# A nanobody against the tail end of a DUF4248 protein

An aspartate sits one residue from the end of the target chain, where it can accept hydrogen bonds from a binder's backbone and side chains alike. The target is a DUF4248 domain-containing protein from Bacteroides stercorirosoris, or possibly one domain of it, and the binder is a 124-residue nanobody.

Target sequence: MLFHPFSMKKSELALLYFPESTPAVGTNRLMRWVHSCPPLMEELEAAGYHRSQKLLMSRQVSLIIRHLGDP

Starting nanobody: QVQLQESGGGLEQAGDSLRLSCAASGLTVSDYGFGWFRQAPGKEREFVAYIARIFGLTYYTNSVKGRFTISRDNAKNTVYLQMNSLKPEDTAVYYCARKSKVGIVSDAEGYDYWGQGTQVTVSS

Backbone model:
């Protein structure tokens, strides 16, 4: 059984993908990728995701990594 | 110096199983995500499976889900594709590839190093 990722802030995950950016810039970059992937958006919404959300639940983090790759 | 070398392809009958290997050199497999793609004659390369570095998360194209399993063995520095319940439509050259940074895992443009491919042929 593989370990689940933990919940983390959207900005925290974004800085893992884009460590050179500010939290705001990194979050915008990550969300642009997320929105460019309709199957990911469908699964996130089914898992309760809202755009105003600051904290990502562990399943939402897993979905992002599964569709966009590792940070 | 980075190289990916696929092996294990061959001629199989429908319903058989086959395991493909992707041996890596010049990189450590545990540091990256990897994908398998395939290309049939006259068709575009299509995504098959992805394995993430973090937590070993996996993603599969619908046509192979439940039949194929992507995995890695860090001690052998190798990524695998276990292909069960093979069908004639699985006939293709199979390529492994290293995922670059963020990008849709089913898009081949998101991969920066590719193997040479191994042929899998499935007869009915």
């Amino acid at each position: 059984m593989l370990f689940h990722p933990f919940s983390m802030k959207k900005s925290e995950l974004a800085l893992l993908y884009f460590p050179e950016s500010t939290p705001a810039v990194g979050t915008n970059r990550l969300m642009r990728w997320v929105h460019s992937c309709p199957p990911l958006m469908e699964e996130l919404e089914a898992a309760g995701y809202h755009r105003s959300q600051k904290l990502l639940m562990s399943r939402q983090v897993s979905l992002i990594i599964r569709h966009l790759g590792d940070p | 110096q980075v190289q990916l070398q696929e092996s294990g392809g061959g001629l199989e009958q429908a319903g058989d199983s086959l395991r493909l290997s992707c041996a890596a050199s010049g990189l450590t497999v545990s540091d990256y995500g990897f994908g398998w793609f395939r290309q049939a004659p006259g068709k575009e390369r299509e995504f098959v499976a992805y394995i993430a570095r973090i937590f070993g998360l996996t993603y599969y194209t619908n046509s192979v889900k439940g039949r194929f399993t992507i995995s890695r063995d860090n001690a052998k520095n190798t990524v695998y594709l276990q292909m069960n319940s093979l069908k004639p439509e699985d006939t293709a050259v199979y390529y492994c590839a290293r995922k670059s940074k963020v990008g849709i895992v089913s898009d081949a443009e998101g991969y920066d190093y590719w193997g040479q491919g191994t042929q899998v042929t499935v007869s009915s």

Numbering is sequential along each chain and follows no antibody scheme. The nanobody's CDR2 loop meets that aspartate, Asp70, along with the helix before it and the target's N-terminal segment. CDR3 lies along the end of the same helix and reaches a patch formed by the target's Tyr17, Phe18 and Trp33.

Nothing here is measured in a lab: structures are computed, and each outcome is judged from the predicted interface. Each step alters the parent sequence, meaning the best design so far.

## CDR2 on the C-terminal helix and tail

Step 1 puts glutamine in place of Arg53, and the ranking is about the same. Arginine lies against the target's Asp70 and hydrogen-bonds to the backbone of its Pro71. Glutamine keeps only the bond from its own backbone to Asp70, and the binder's Val102 also loses touch with target Leu68. The arginine side chain therefore seems to contribute little. The parent sequence stays as it is.

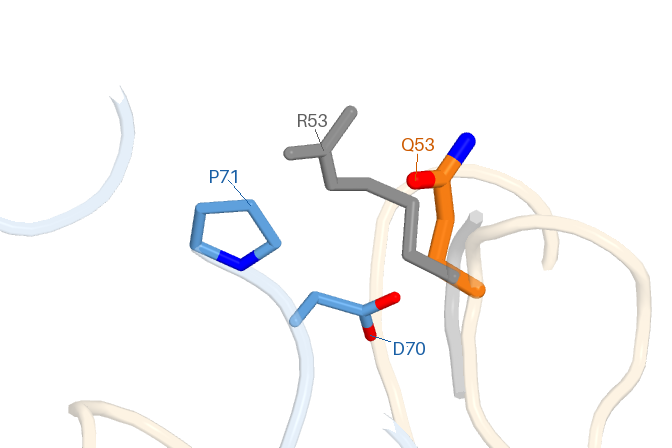
Glutamine in place of Arg53 beside target Asp70 and Pro71, with the old side chain gray, the new one orange and the target's residues blue. The close-ups each come from a single predicted structure, whose polar contacts are dashed; a bond that most other predictions lack is treated as absent in the text.

Step 2, phenylalanine in place of Tyr59, gives a predicted loss. Tyrosine rests against the target's His67, whereas phenylalanine only grazes the neighboring Arg66. The two differ by a hydroxyl, which may help seat the ring on this polar stretch of helix. Tyr59 is kept.

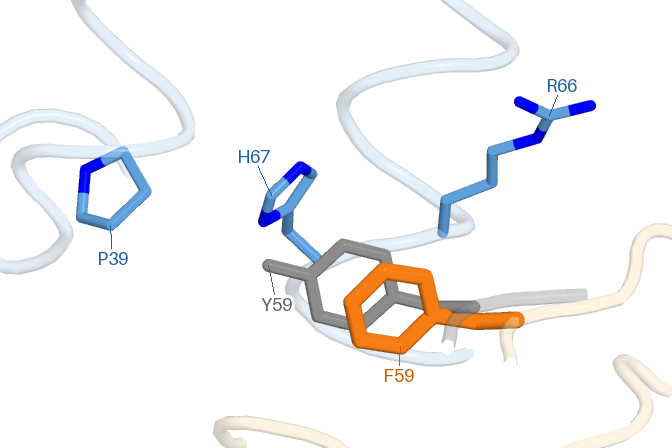
Phenylalanine in place of Tyr59, with target Pro39, Arg66 and His67.

With threonine in place of Leu57, step 3 ranks far lower. Leucine lies across Ser62, Ile65 and Arg66 on the target helix, while the variant cannot be placed on the target reliably. A shorter, more polar side chain probably covers this surface poorly. Leucine stays.

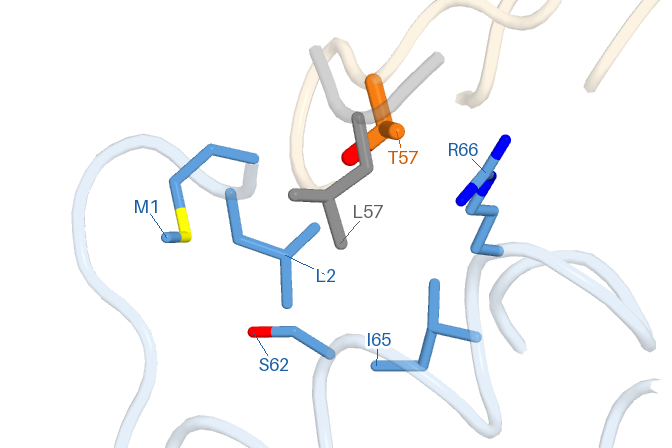
Threonine in place of Leu57, with target Ser62, Ile65 and Arg66.

Step 4 puts threonine in place of Ile54 and yields a predicted gain. Isoleucine leans on the target's Asp70 and Pro71 and bonds to Asp70 through its backbone. Threonine keeps that bond, adds one from its side chain to Asp70, and settles against target Ile65. A hydroxyl is plausibly a better neighbor for a carboxylate than pure hydrocarbon, and threonine still offers a methyl for nonpolar contact. Thr54 enters the parent sequence.

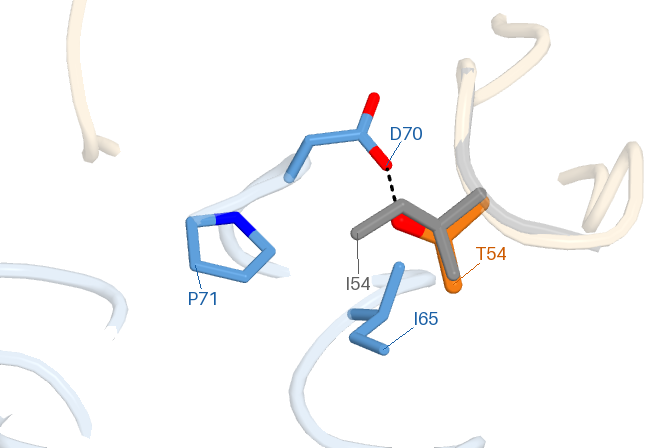
Threonine in place of Ile54, with target Ile65, Asp70 and Pro71.

Lysine in place of Arg53, in step 5, leaves the ranking essentially level. Both residues are long and positively charged, both lie against the target's Asp70, and both bond to it through the backbone. As with glutamine, the backbone appears to do the useful work. Arg53 remains in the parent sequence.

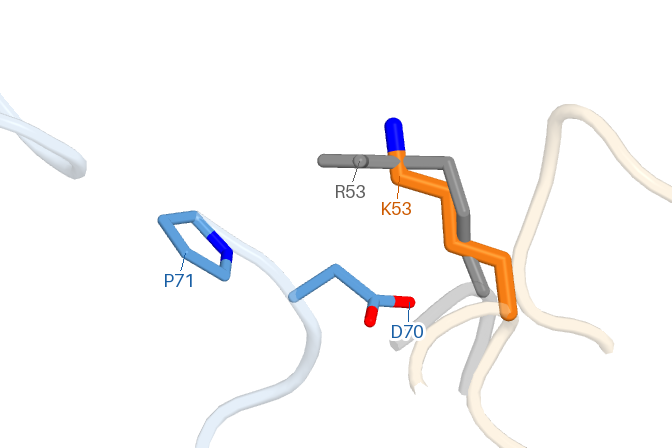
Lysine in place of Arg53, with target Asp70 and Pro71.

Step 6 combines tyrosine in place of Arg53 with glutamine in place of Thr58, and the result is expected to be a weaker binder. Tyrosine preserves the contacts with target Asp70 and adds a hydrogen bond to the backbone of Pro71. Binder position 58 only brushes target Arg66, before and after. These contacts do not explain the loss, and neither substitution can be blamed alone. Both are dropped.

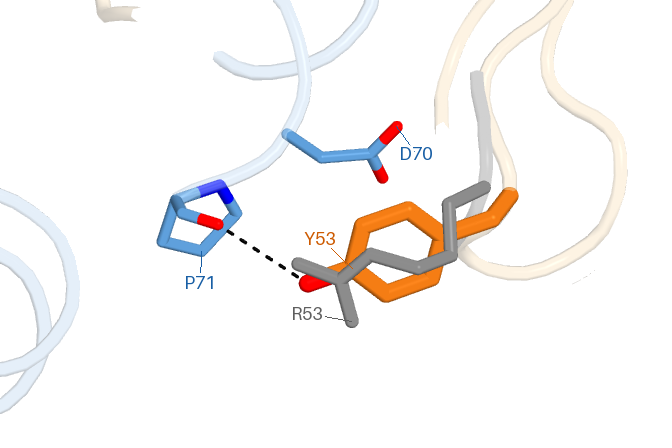
Tyrosine in place of Arg53, with target Asp70 and Pro71.

## Both loops at the end of the helix

Step 7 changes CDR3, with valine in place of Ile104 and isoleucine in place of Val105, and brings a large predicted loss. In the parent sequence, Ile104 touches target Cys37, while Val105 fits against target His67 and Leu68 and shares a backbone-to-backbone hydrogen bond with His67. The variant has no dependable modelled position. Extra bulk at 105 might disturb that bond, or the shorter residue at 104 might fall short of Cys37; the pair cannot tell us which. Neither is kept.

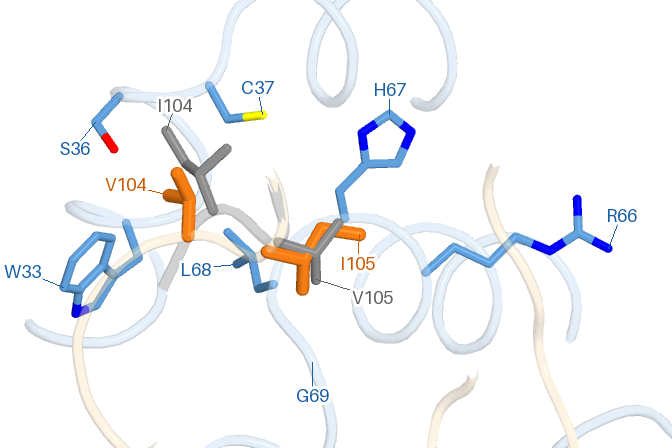
Valine in place of Ile104 and isoleucine in place of Val105, laid onto the earlier design's pose near target Cys37, His67 and Leu68.

Step 8 puts glycine in place of Tyr50 in CDR2, and the design ranks far lower. The tyrosine covers the target's Gly69, and without it the prediction finds no convincing arrangement of the two proteins. A target glycine leaves its backbone exposed, which probably makes a good seat for a flat ring. Tyr50 stays.

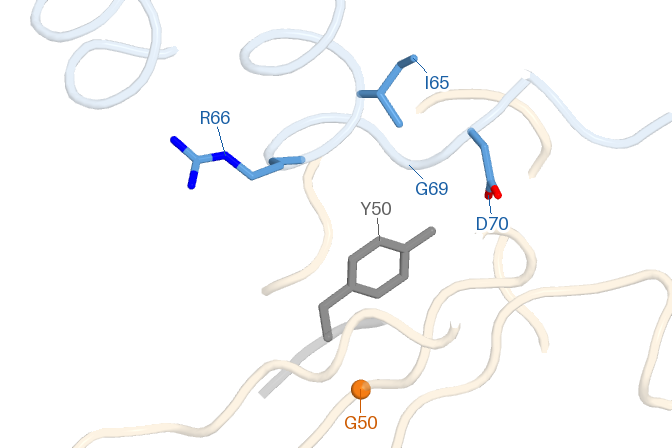
Glycine in place of Tyr50, with target Ile65, Arg66, Gly69 and Asp70.

## The aromatic patch and the adjoining backbone

Step 9, isoleucine in place of Val102 in CDR3, is expected to give a stronger binder. In the parent sequence, valine contacts the target's Tyr17, Phe18 and Trp33. Isoleucine holds on to these and also reaches target Leu68. Its extra carbon likely fills this hydrophobic patch more completely while keeping the same branched character. Ile102 is carried forward with Thr54.

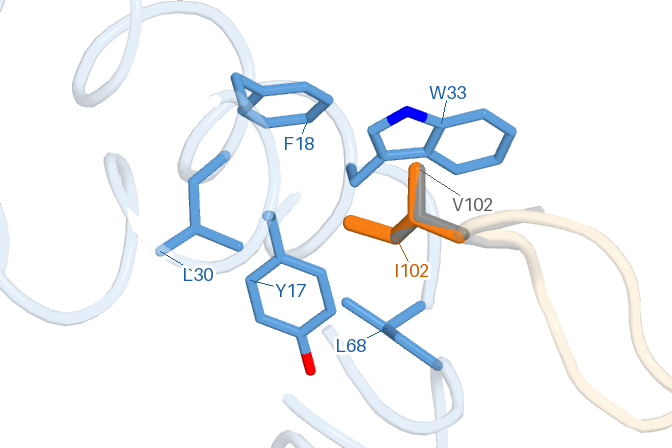
Isoleucine in place of Val102, with target Tyr17, Phe18, Leu30, Trp33 and Leu68.

Step 10, leucine in place of Val105, is expected to give a much weaker binder. Valine pairs its backbone with that of target His67 and nestles against His67 and Leu68, but the leucine variant yields no trustworthy complex. Both variants that enlarge this residue fare badly, which suggests there is little spare room where the backbones meet. Val105 is retained.

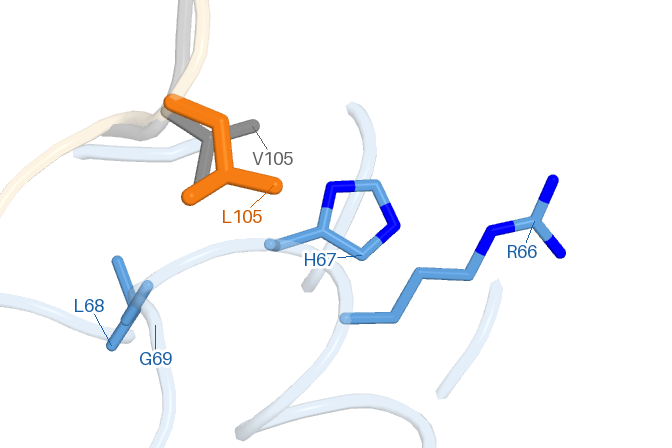
Leucine in place of Val105, with target Arg66, His67, Leu68 and Gly69.

In step 11, phenylalanine in place of Gly103 produces a large predicted loss. Glycine forms a main-chain hydrogen bond with the backbone of target Leu68. Phenylalanine keeps it and adds contact with target Trp33, and the binder's Lys99 gains a bond to the Leu68 backbone. The contacts thus do not account for the result. One possibility is that the loop needs a backbone shape that glycine adopts most easily. Gly103 stays.

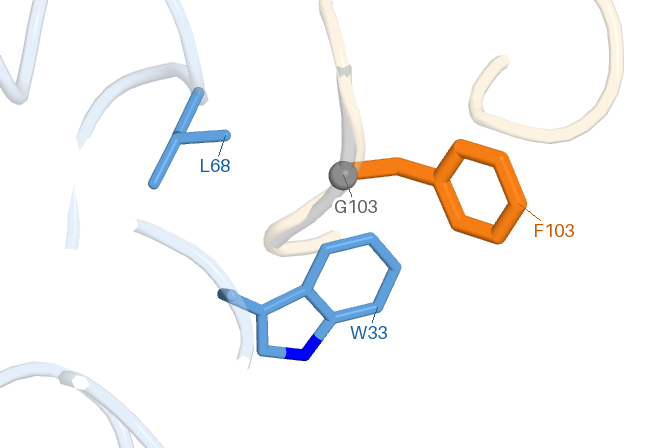
Phenylalanine in place of Gly103, with target Trp33 and Leu68.

Step 12 puts leucine in place of Tyr50 and ranks far lower. Tyrosine rests on target Gly69, but leucine finds no lasting partner. Elsewhere in CDR2, Thr54 leaves target Ile65, and Phe55 leaves target His4 and Pro5. In CDR3, Lys99 gains a bond to the backbone of target Leu68, and Lys101 meets target Tyr17. Since neither glycine nor leucine can stand in for it, the tyrosine may help position CDR2 as a whole, and it is kept.

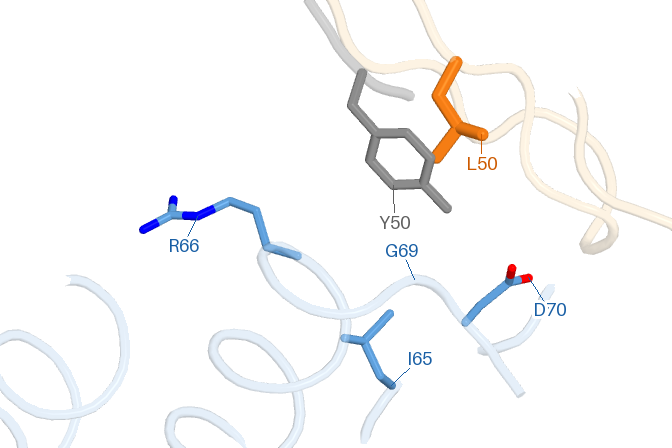
Leucine in place of Tyr50, with target Ile65, Arg66, Gly69 and Asp70.

Tyrosine in place of Gly103, in step 13, is a large predicted loss. Like phenylalanine, it preserves the backbone bond with target Leu68 and reaches target Trp33. The binder's Tyr50 and Lys99 gain hydrogen bonds to Asp70 and the Leu68 backbone respectively, while its Thr54 loses contact with target Phe3. Both rings give the same outcome despite added contacts, consistent with a loop that tolerates bulk poorly here. The substitution is discarded.

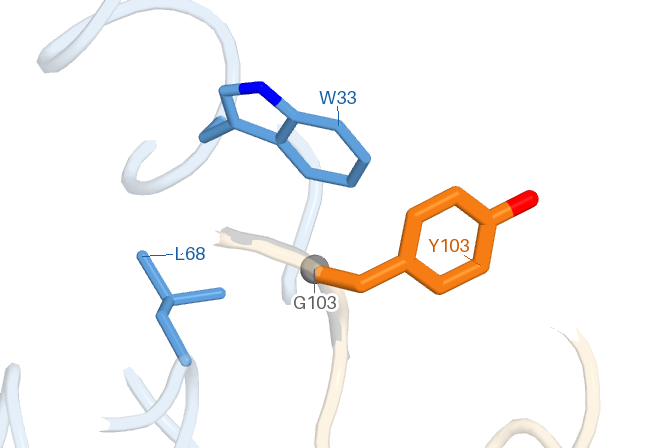
Tyrosine in place of Gly103, with target Trp33 and Leu68.

Step 14 puts arginine in place of Lys99 in CDR3, and the design ranks far lower. Lysine only skims the target's Leu68 and Gly69, and arginine skims Leu68 alone. In CDR2, Tyr50 gains hydrogen bonds to target Asp70, and Phe55 takes over from Thr54 against target Phe3. The charge is unchanged and the contacts offer no clear cause, though arginine's broader tip may shift the loops. Lys99 remains.

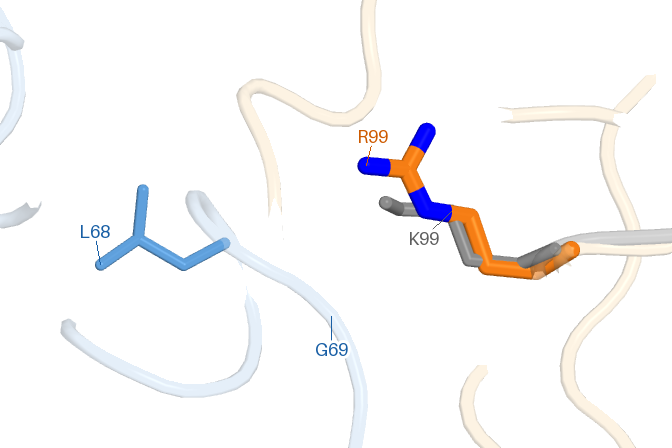
Arginine in place of Lys99, with target Leu68 and Gly69.

## The N-terminal segment and the helix face

Step 15 pairs arginine in place of Phe55 with phenylalanine in place of Gly103, and is expected to give a much weaker binder. In the parent sequence, Phe55 lies on target His4 and Pro5, and Gly103 bonds to target Leu68. The variant's placement is too uncertain to read contacts from. Phenylalanine at 103 causes a large predicted loss by itself, so this says little about arginine at 55. Neither is adopted.

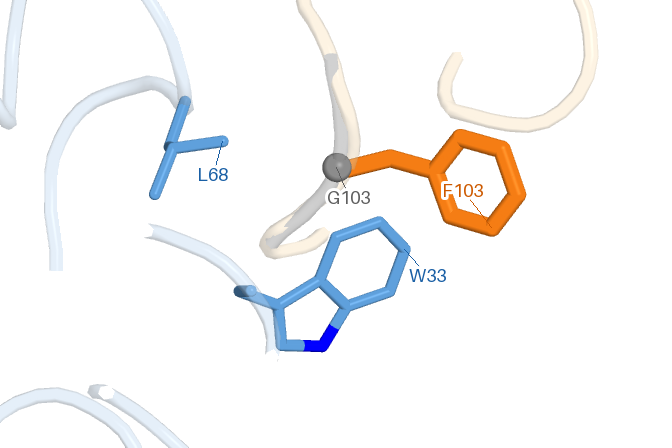
Phenylalanine in place of Gly103, with target Trp33 and Leu68.

Step 16 pairs lysine in place of Arg53 with isoleucine in place of Leu57, and ranks higher. Lysine keeps the contacts with target Asp70 but lacks arginine's bond to the Pro71 backbone. Isoleucine covers target Ser62, Ile65 and Arg66 as leucine does, and the binder's Phe55 comes away from target His4 and Pro5. Nothing in these contacts explains the gain. Lysine alone is neutral in an earlier parent sequence, which hints at a role for isoleucine, but that substitution is never tested alone. Both are carried forward.

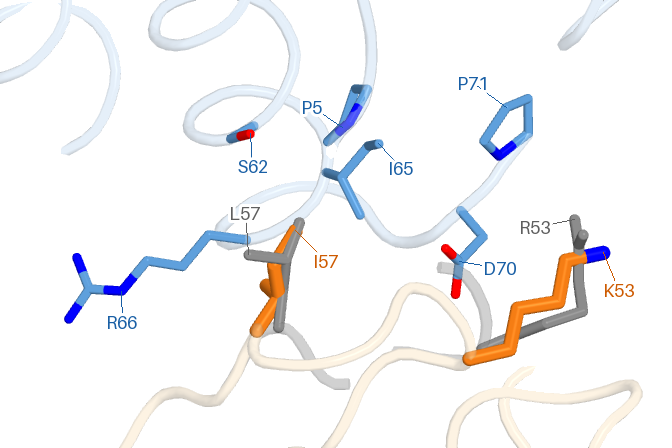
Lysine in place of Arg53 and isoleucine in place of Leu57, with target Pro5, Ser62, Ile65, Arg66, Asp70 and Pro71.

## The whole interface

The best design overall carries Lys53, Thr54, Ile57 and Ile102. It ranks far higher than the starting nanobody, and its interface is predicted with confidence.

Final nanobody: QVQLQESGGGLEQAGDSLRLSCAASGLTVSDYGFGWFRQAPGKEREFVAYIAKTFGITYYTNSVKGRFTISRDNAKNTVYLQMNSLKPEDTAVYYCARKSKIGIVSDAEGYDYWGQGTQVTVSS

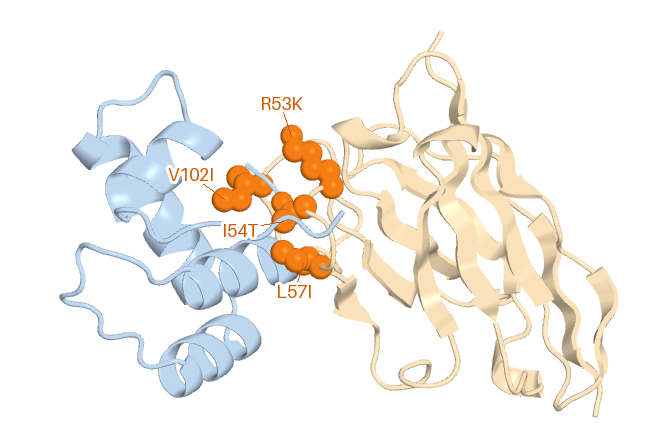
The whole final complex, with the target pale blue, the binder pale orange and the side chains that differ from the start as orange spheres.

The predictions favor a binder that follows the target from His67 to Asp70 with hydrogen bonds. In CDR2, the backbones of positions 53 and 54 engage Asp70, helped by a small hydroxyl-bearing side chain at 54, while 53 accepts arginine, lysine or glutamine. In CDR3, glycine at 103 and valine at 105 pair with the backbones of target Leu68 and His67.

Around these bonds, the favored side chains are tyrosine at 50 over target Gly69, tyrosine at 59 against target Arg66 and His67, a branched hydrophobic residue of leucine's or isoleucine's size at 57 on the helix, and isoleucine at 102 in the aromatic patch. The predictions argue against removing the ring at 50 or the hydroxyl at 59, and against threonine at 57, arginine at 99, aromatic residues at 103 and added bulk at 105.